The target is a carbohydrate binding domain-containing protein from Paenibacillus polymyxa.

Target sequence: MDCKRQHVTGQIFITRTTPHSGNQAVRISANPGHSVSLRQTISNLRRGRRYRVTFWVRNLISPFGGRLQISLGEQTYTIQLNSLPSSQYERVSRTFSISGNSGTVSRDLVFRVTAPDTFATILLDDVSISRLR

Starting nanobody, numbered sequentially along the chain: EVQLQASGGGLVQAGGSLRLSCAASGSIDDNYIMAWYRQSPGKERELVAKSYRGYTYYADSVKGRFTISNDAAKNTVDLQMNSLKPEDTAVYYCNAFLLSDSGGWADDEEVWGQGTQVTVSS

Folding the sequences together gives this model.
């Protein structure tokens, strides 16, 4: 069997040697023609409130047509990978609204890297979420 | 630990060609993203080209004129620069980014070589 079969879509690793801050970052690699997602469920989001997601990102491989999508629930922002810096991290911040009037919900925070006909690879660090008023 | 040494820079007239070579002190395999960057005075360092697992990536300003390639026999990553323009004048740096995993962790490593000057006269 081909020992590279585990690379059909791509890989996600925690890395110890190239973080923006602290001792760890996440490397997200998508193989040509595939998407790879890092997903985390966020609990206790208040309906009717806005949340700011902030992260630091570095683009190790930035193919034309490659994308990073950031979703919280049903809202999605798209960043073209070739607009991100290669030799350093950039701070990115996006605001998400949680629909409804009252109560709390759980929603997925998703970072999705999509590769075109070439590889796409990013480093992601210092992800935070905070409630706006 | 891989160390990188860039060479092949020099003075060339516009329209000319140069070939830069990045020699590695250790074996370069498919887990390395090999890259060339350049920096002109007063500007930030910018990507020129990358190579990873047989795929290549180029800055728009050099696409069609520059070619990155691996030479496994010499253990080098080369940058062939054709149709050179005065705006290509810069110090050129090679870079290696090792995508490594061990025991459930990635022990990625980034290495920069010393620069080699390219000067393109008009």
């Amino acid at each position: 069997m081909d020992c590279k079969r585990q690379h059909v879509t791509g890989q996600i690793f925690i890395t110890r040697t190239t973080p923006h801050s602290g001792n760890q970052a996440v490397r997200i690699s998508a193989n040509p023609g595939h998407s790879v997602s890092l997903r985390q469920t966020i609990s206790n989001l208040r309906r009717g409130r806005r949340y700011r997601v902030t992260f630091w990102v570095r683009n190790l491989i930035s193919p034309f047509g490659g994308r990073l999508q950031i979703s919280l629930g049903e809202q999605t922002y798209t960043i073209q990978l070739n607009s991100l810096p290669s030799s350093q991290y950039e701070r990115v911040s996006r605001t998400f609204s949680i629909s409804g009037n009252s109560g709390t919900v759980s929603r997925d925070l998703v970072f999705r890297v999509t590769a075109p006909d070439t590889f796409a690879t990013i480093l992601l660090d210092d992800v935070s979420i905070s409630r706006l008023r | 630990e891989v160390q990188l040494q860039a060479s092949g820079g020099g003075l060339v007239q516009a329209g000319g060609s140069l070939r830069l070579s990045c020699a590695a002190s250790g074996s370069i395999d498919d887990n390395y993203i090999m890259a060339w960057y350049r920096q002109s005075p007063g500007k930030e360092r910018e990507l020129v080209a990358k190579s990873y697992r047989g795929y290549t990536y180029y800055a728009d300003s050099v696409k069609g004129r520059f070619t990155i390639s691996n030479d496994a026999a010499k253990n080098t990553v080369d940058l062939q620069m054709n149709s050179l323009k005065p705006e290509d004048t810069a110090v050129y740096y090679c870079n290696a980014f090792l995508l490594s995993d061990s025991g459930g962790w990635a022990d990625d490593e980034e290495v920069w070589g010393q620069g080699t000057q390219v000067t393109v006269s008009s």

Every structure and binding outcome here is a computed prediction, and none is a laboratory measurement.

## Variant 1: Y57F

The starting nanobody is the first template, the design that an edit must beat. Its Y57, in CDR2, lies against target I61, P63 and T118 and hydrogen-bonds to the backbone of target F119. Y57F probably makes no difference to predicted binding. Phenylalanine keeps the packing without the hydrogen bond, so the hydroxyl seems dispensable. The template keeps Y57.

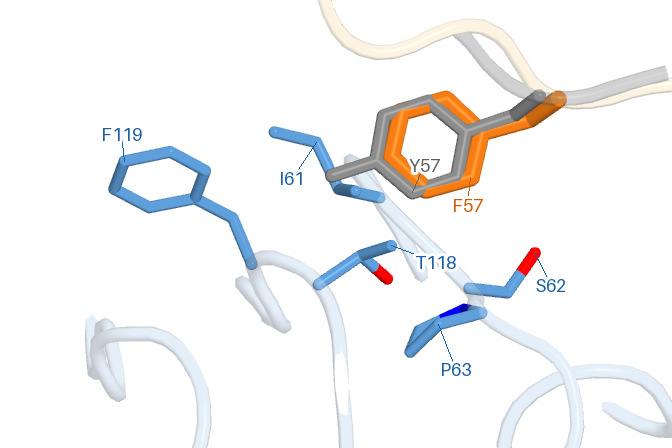
Y57F, with the old side chain in gray, the new one in orange, and target I61, S62, P63, T118 and F119 in blue. The close-ups each come from a single predicted structure, whose polar contacts are dashed; a bond that most other predictions lack is treated as absent in the text.

## Variant 2: Y52K and L99F

Binder Y52, in CDR2, rests on target I61 and F119, while L99, in CDR3, contacts target R27. With Y52K and L99F together, predicted binding goes down, and both are dropped. No reliable bound structure emerges. Lysine may suit those nonpolar neighbours poorly, but either edit could be responsible.

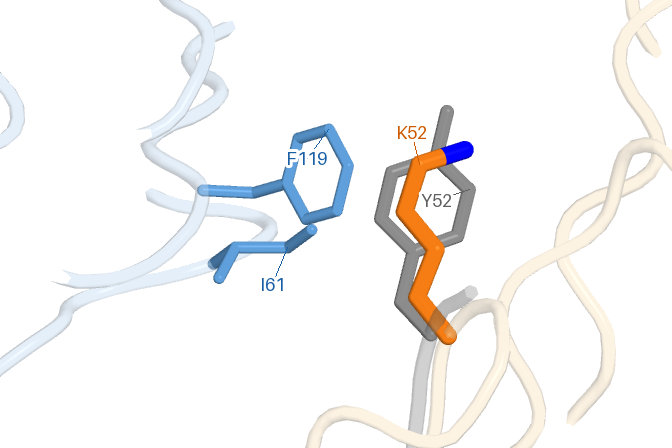
Y52K beside target I61 and F119.

## Variant 3: R53T

R53T shortens a CDR2 arginine that leans on target F119. No effect on affinity is expected, so the template stands. Threonine only grazes the ring, which suggests that this contact contributes little.

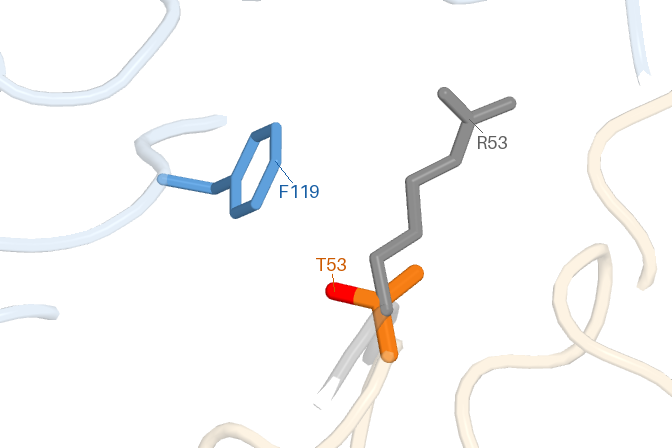
R53T beside target F119.

## Variant 4: D107R

Binder D107, in CDR3, forms a salt bridge with target R16. Reversing the charge with D107R probably leaves computed binding unchanged. Two positive charges now sit close together, and binder A106 loses a backbone hydrogen bond to target T15. The contacts do not explain this tolerance, and the template keeps D107.

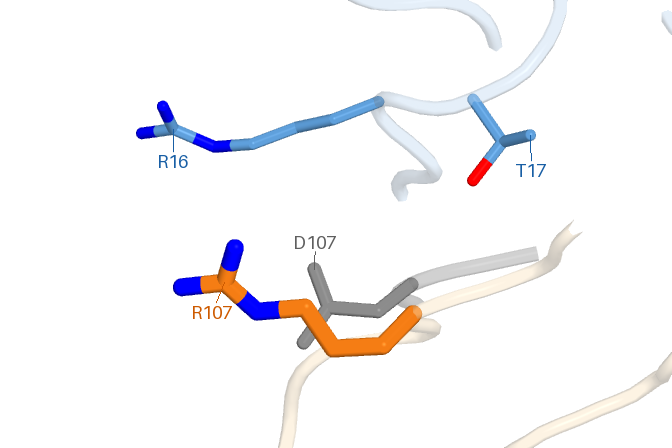
D107R near target R16 and T17.

## Variant 5: D108L

The neighbouring binder residue, D108, presses against target R27 in a salt bridge and makes a backbone hydrogen bond with target T17. With D108L, predicted binding falls sharply, and the edit is rejected. The complex cannot be modelled with confidence. Leucine cannot pair with arginine's charge, so this salt bridge likely matters much more than the one made by D107.

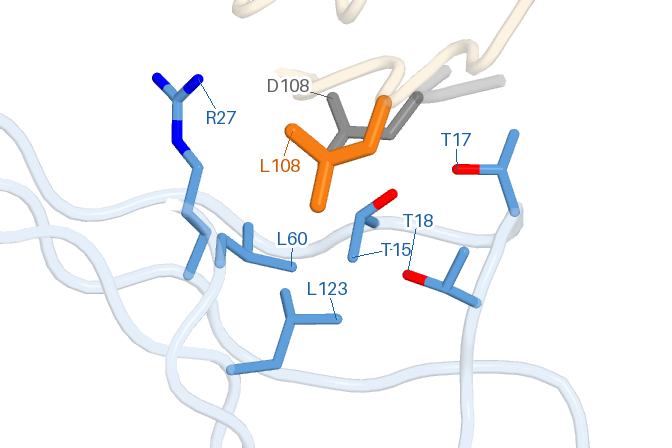
D108L among target T15, T17, T18, R27, L60 and L123.

## Variant 6: Y52I and L99D

Y52I removes the binder's aromatic ring beside target I61 and F119, and L99D puts an acid where leucine meets target R27. The predicted effect on affinity is strongly detrimental, and neither edit is kept. There is no dependable structure to inspect. Both pairs tried at these positions fare badly, hinting that the ring at 52, the leucine at 99, or both are needed.

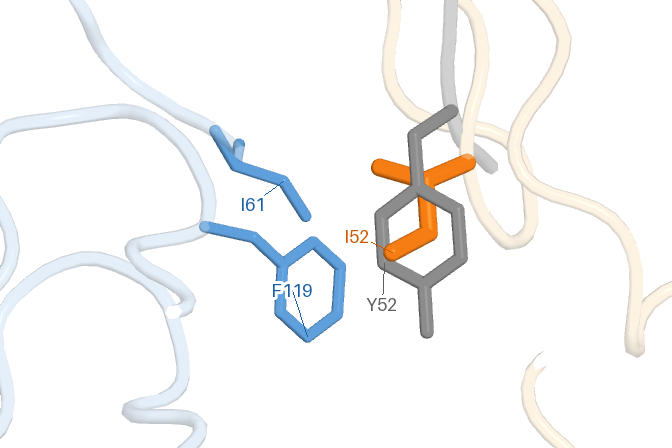
Y52I beside target I61 and F119.

## Variant 7: R53L

R53L swaps the binder arginine on target F119 for a nonpolar side chain. It probably makes no difference to modelled binding, and R53 stays. Leucine preserves the contact yet does about as well as threonine, so this position appears permissive.

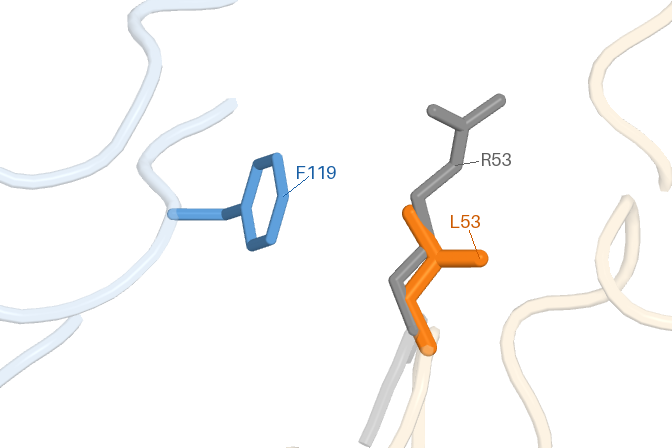
R53L beside target F119.

## Variant 8: Y57G

Y57G removes the whole binder side chain that touches target I61, P63 and T118 and bonds to the F119 backbone. Predicted binding goes up, and Y57G enters the template.

Glycine only brushes target P63 and F64, but the binder's framework gains contacts: L47 settles against target S62 and P63, and Y37 hydrogen-bonds to target S86. A bulky ring, whether tyrosine or phenylalanine, may hold the target loop away from the framework. An edit's benefit can therefore lie with other residues.

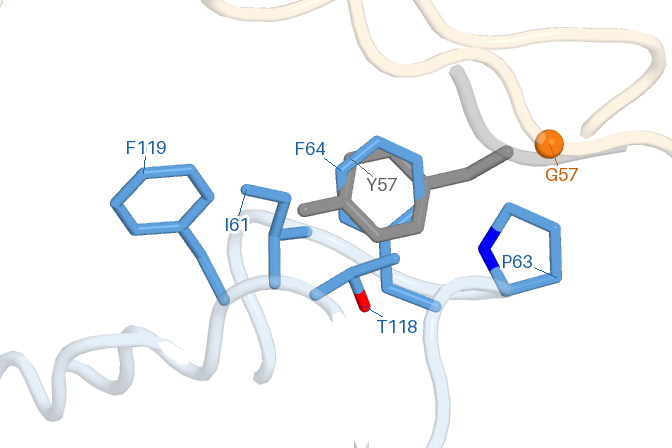
Y57G among target I61, P63, F64, T118 and F119.

## Variant 9: A106T

A106T enlarges a CDR3 alanine that sits against target F13 and T15 and makes backbone hydrogen bonds with I14, T15 and R16. The expected effect on affinity is neutral, so A106 stays.

Threonine keeps all of this except the T15 hydrogen bond. Binder I33, L99 and S100 gain contacts with target L60, T121 and R27 respectively, while binder D101 loses its hold on target F13 and R27. The gains and losses may cancel.

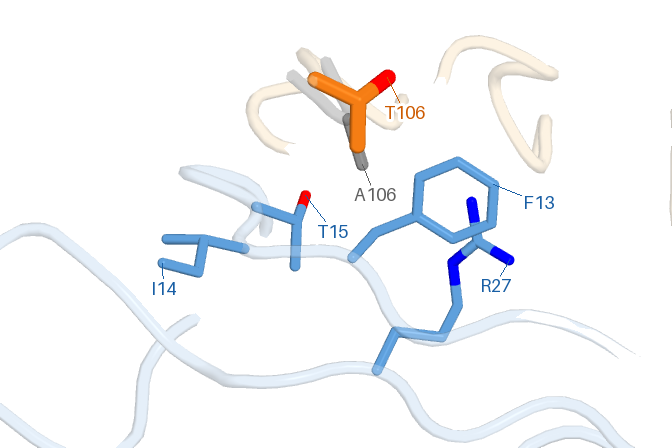
A106T near target F13, I14, T15 and R27.

## Variant 10: D101E

In the current template, CDR3 residue D101 touches target F13 and forms a salt bridge with target R27. D101E is predicted to improve binding and is carried forward. Glutamate has the same partners, so the contacts alone do not explain the gain. Its extra methylene may let the charges meet with less strain.

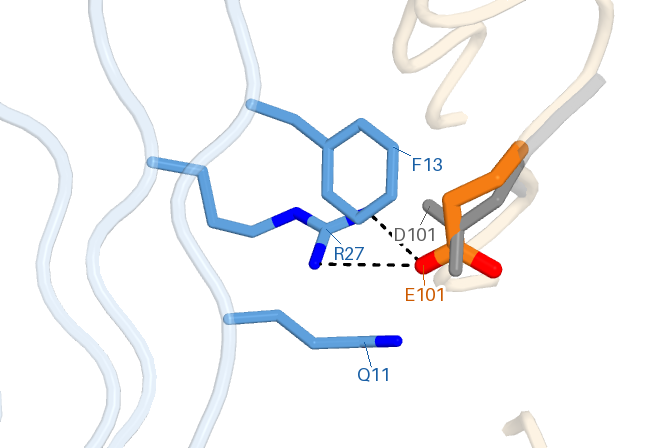
D101E near target Q11, F13 and R27.

## Variant 11: I33V

Binder I33, in CDR1, nestles against target I61. When I33V trims it by one carbon, computed binding goes down, and the template keeps isoleucine. Valine still reaches I61 but plausibly fills the space less snugly.

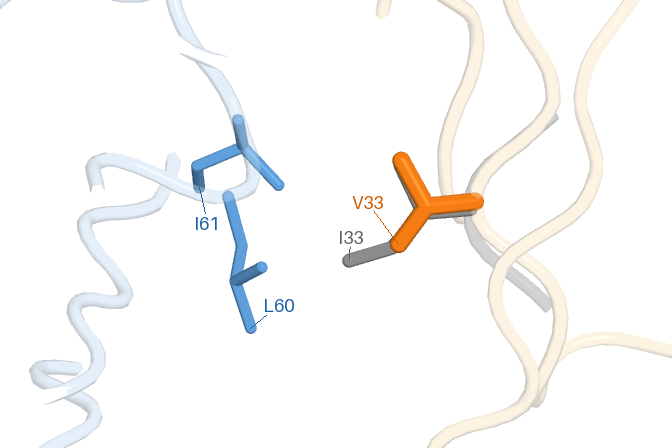
I33V beside target L60 and I61.

## Variant 12: F97N and S100T

In CDR3, F97N replaces a ring lying on target T18 and L60, and S100T alters a serine that scarcely reaches target R27. The predicted effect on affinity is detrimental, and both edits are discarded. Asparagine only skims target R58 and L60, while threonine remains at the edge of R27. Lost nonpolar packing is the likely cause, though neither edit is tested alone.

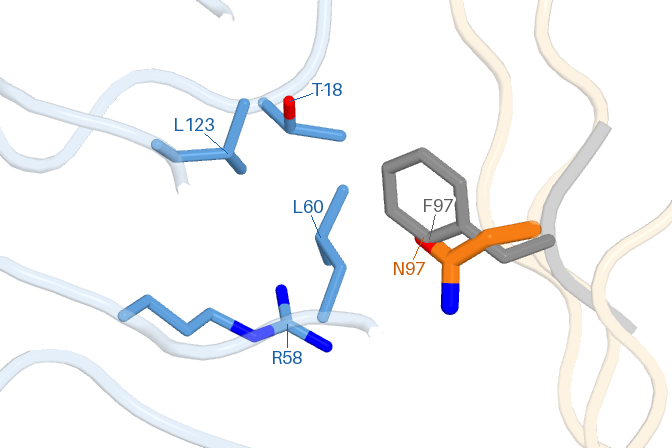
F97N among target T18, R58, L60 and L123.

## Variant 13: Y58F

Binder Y58, in CDR2, makes only glancing contact with target P63. Y58F probably has no effect on predicted binding and is not adopted. Phenylalanine is just as peripheral, suggesting little role for the hydroxyl. Binder D108 also loses its packing against target R27, though not its salt bridge.

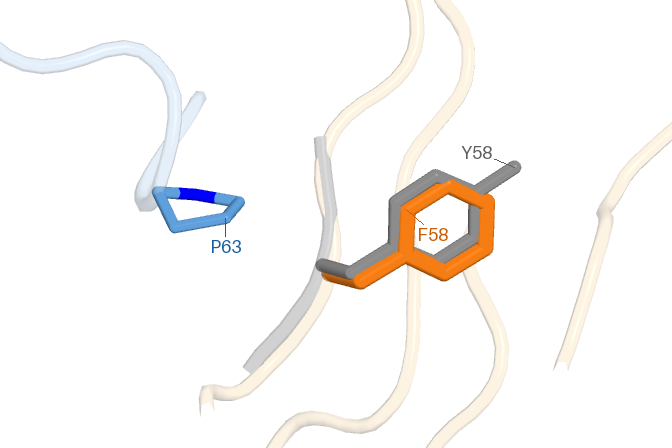
Y58F near target P63.

## Variant 14: L98I and W105Y

In CDR3, L98 has no lasting contact with the target, whereas W105 covers target I14, R16 and Q24. With L98I and W105Y, modelled binding rises, and both join the template.

I98 likewise makes no consistent contact, and Y105 keeps I14 and R16 but gives up Q24. Elsewhere, binder K50 gains a hydrogen bond to the backbone of target S62, and binder D108 loses its packing against target R27. The binder may be settling into a better fit, but the credit belongs to the pair.

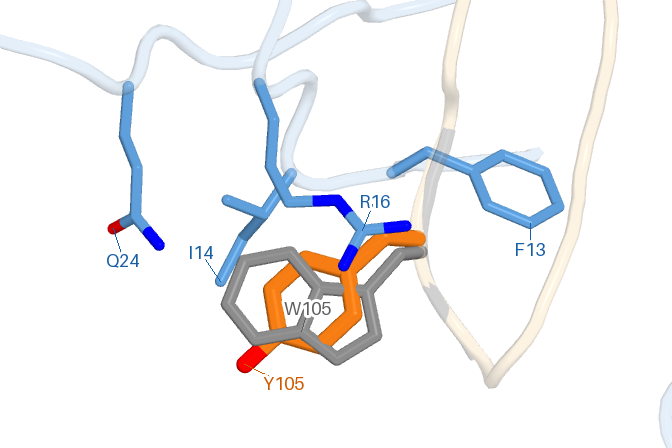
W105Y among target F13, I14, R16 and Q24.

## Variant 15: Y52F

Y52F takes the hydroxyl off a binder ring that now contacts target I61, F64 and F119. No change in affinity is expected, and Y52 stays. Phenylalanine loses I61 but holds both aromatic partners, so the ring seems to be the useful part.

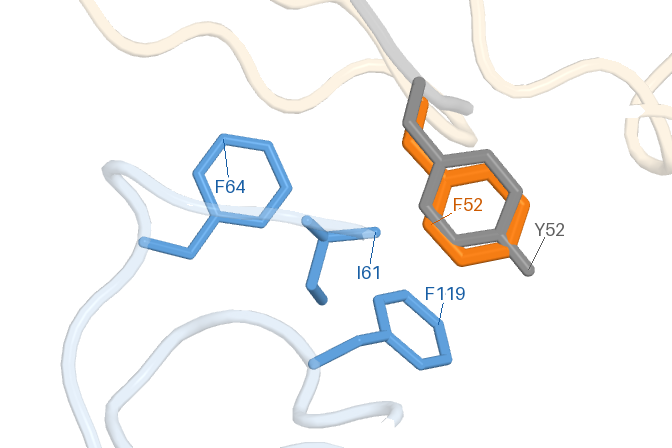
Y52F beside target I61, F64 and F119.

## Variant 16: T56V

Binder T56, in CDR2, lightly brushes target F64. T56V probably leaves predicted binding where it is, and the template is unchanged. Valine also only grazes F64, presumably burying too little of its added nonpolar surface to help.

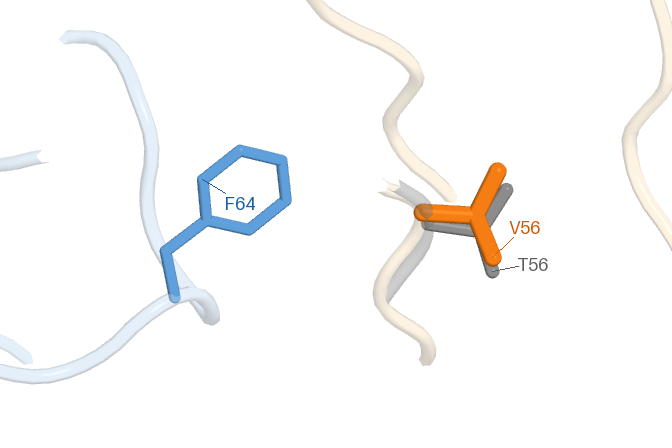
T56V near target F64.

## Variant 17: G57S

Binder G57 lies just within reach of target P63 and F64. When G57S adds a small side chain, predicted binding goes down, so glycine stays. Serine finds no stable partner, and the framework contacts gained with glycine disappear: binder L47 with target S62 and P63, and the hydrogen bond from binder Y37 to target S86. That fit seems to need either the empty space or glycine's backbone flexibility.

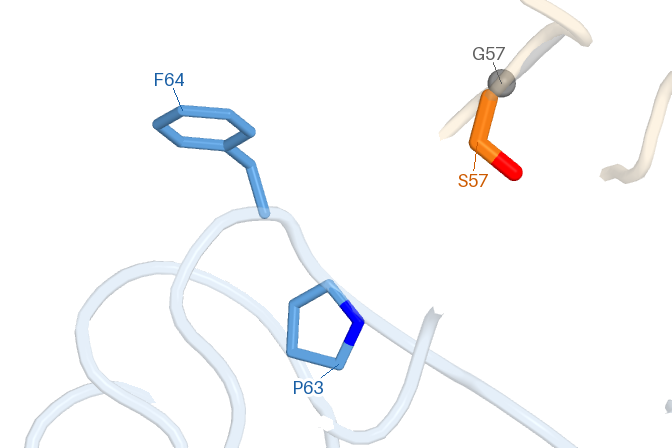
G57S near target P63 and F64.

## What the predictions favor

The best design is variant 14, which carries Y57G, L98I, D101E and W105Y. It is predicted to bind far better than the starting nanobody, and its interface is modelled with confidence.

Final sequence: EVQLQASGGGLVQAGGSLRLSCAASGSIDDNYIMAWYRQSPGKERELVAKSYRGYTGYADSVKGRFTISNDAAKNTVDLQMNSLKPEDTAVYYCNAFILSESGGYADDEEVWGQGTQVTVSS

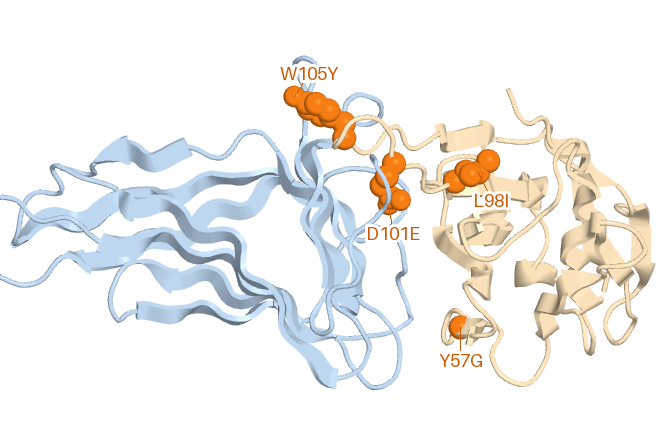
The final complex, with the target in pale blue, the binder in pale orange and the side chains that differ from the start as orange spheres.

In CDR3, the predictions favor acidic residues facing target R27: aspartate at 108, and glutamate over aspartate at 101. Binder A106 pairs its backbone with target I14 and R16, and Y105, favored in combination with I98, lies over the same residues. F97 appears worth keeping against target T18 and L60. Binder E110 forms a salt bridge with target R58, though its importance is untested.

Around the target loop from L60 to F64 and nearby F119, the models favor isoleucine at binder position 33 and accept either tyrosine or phenylalanine at 52. They prefer glycine at 57, which seems to let framework residues Y37 and L47 engage the target alongside K50.

The edits tried at binder positions 53, 56, 58, 106 and 107 bring no predicted gain. The predictions argue against a side chain at 57, a smaller one at 33 and a nonpolar replacement for D108, as well as the paired edits that remove the ring at 52 or 97.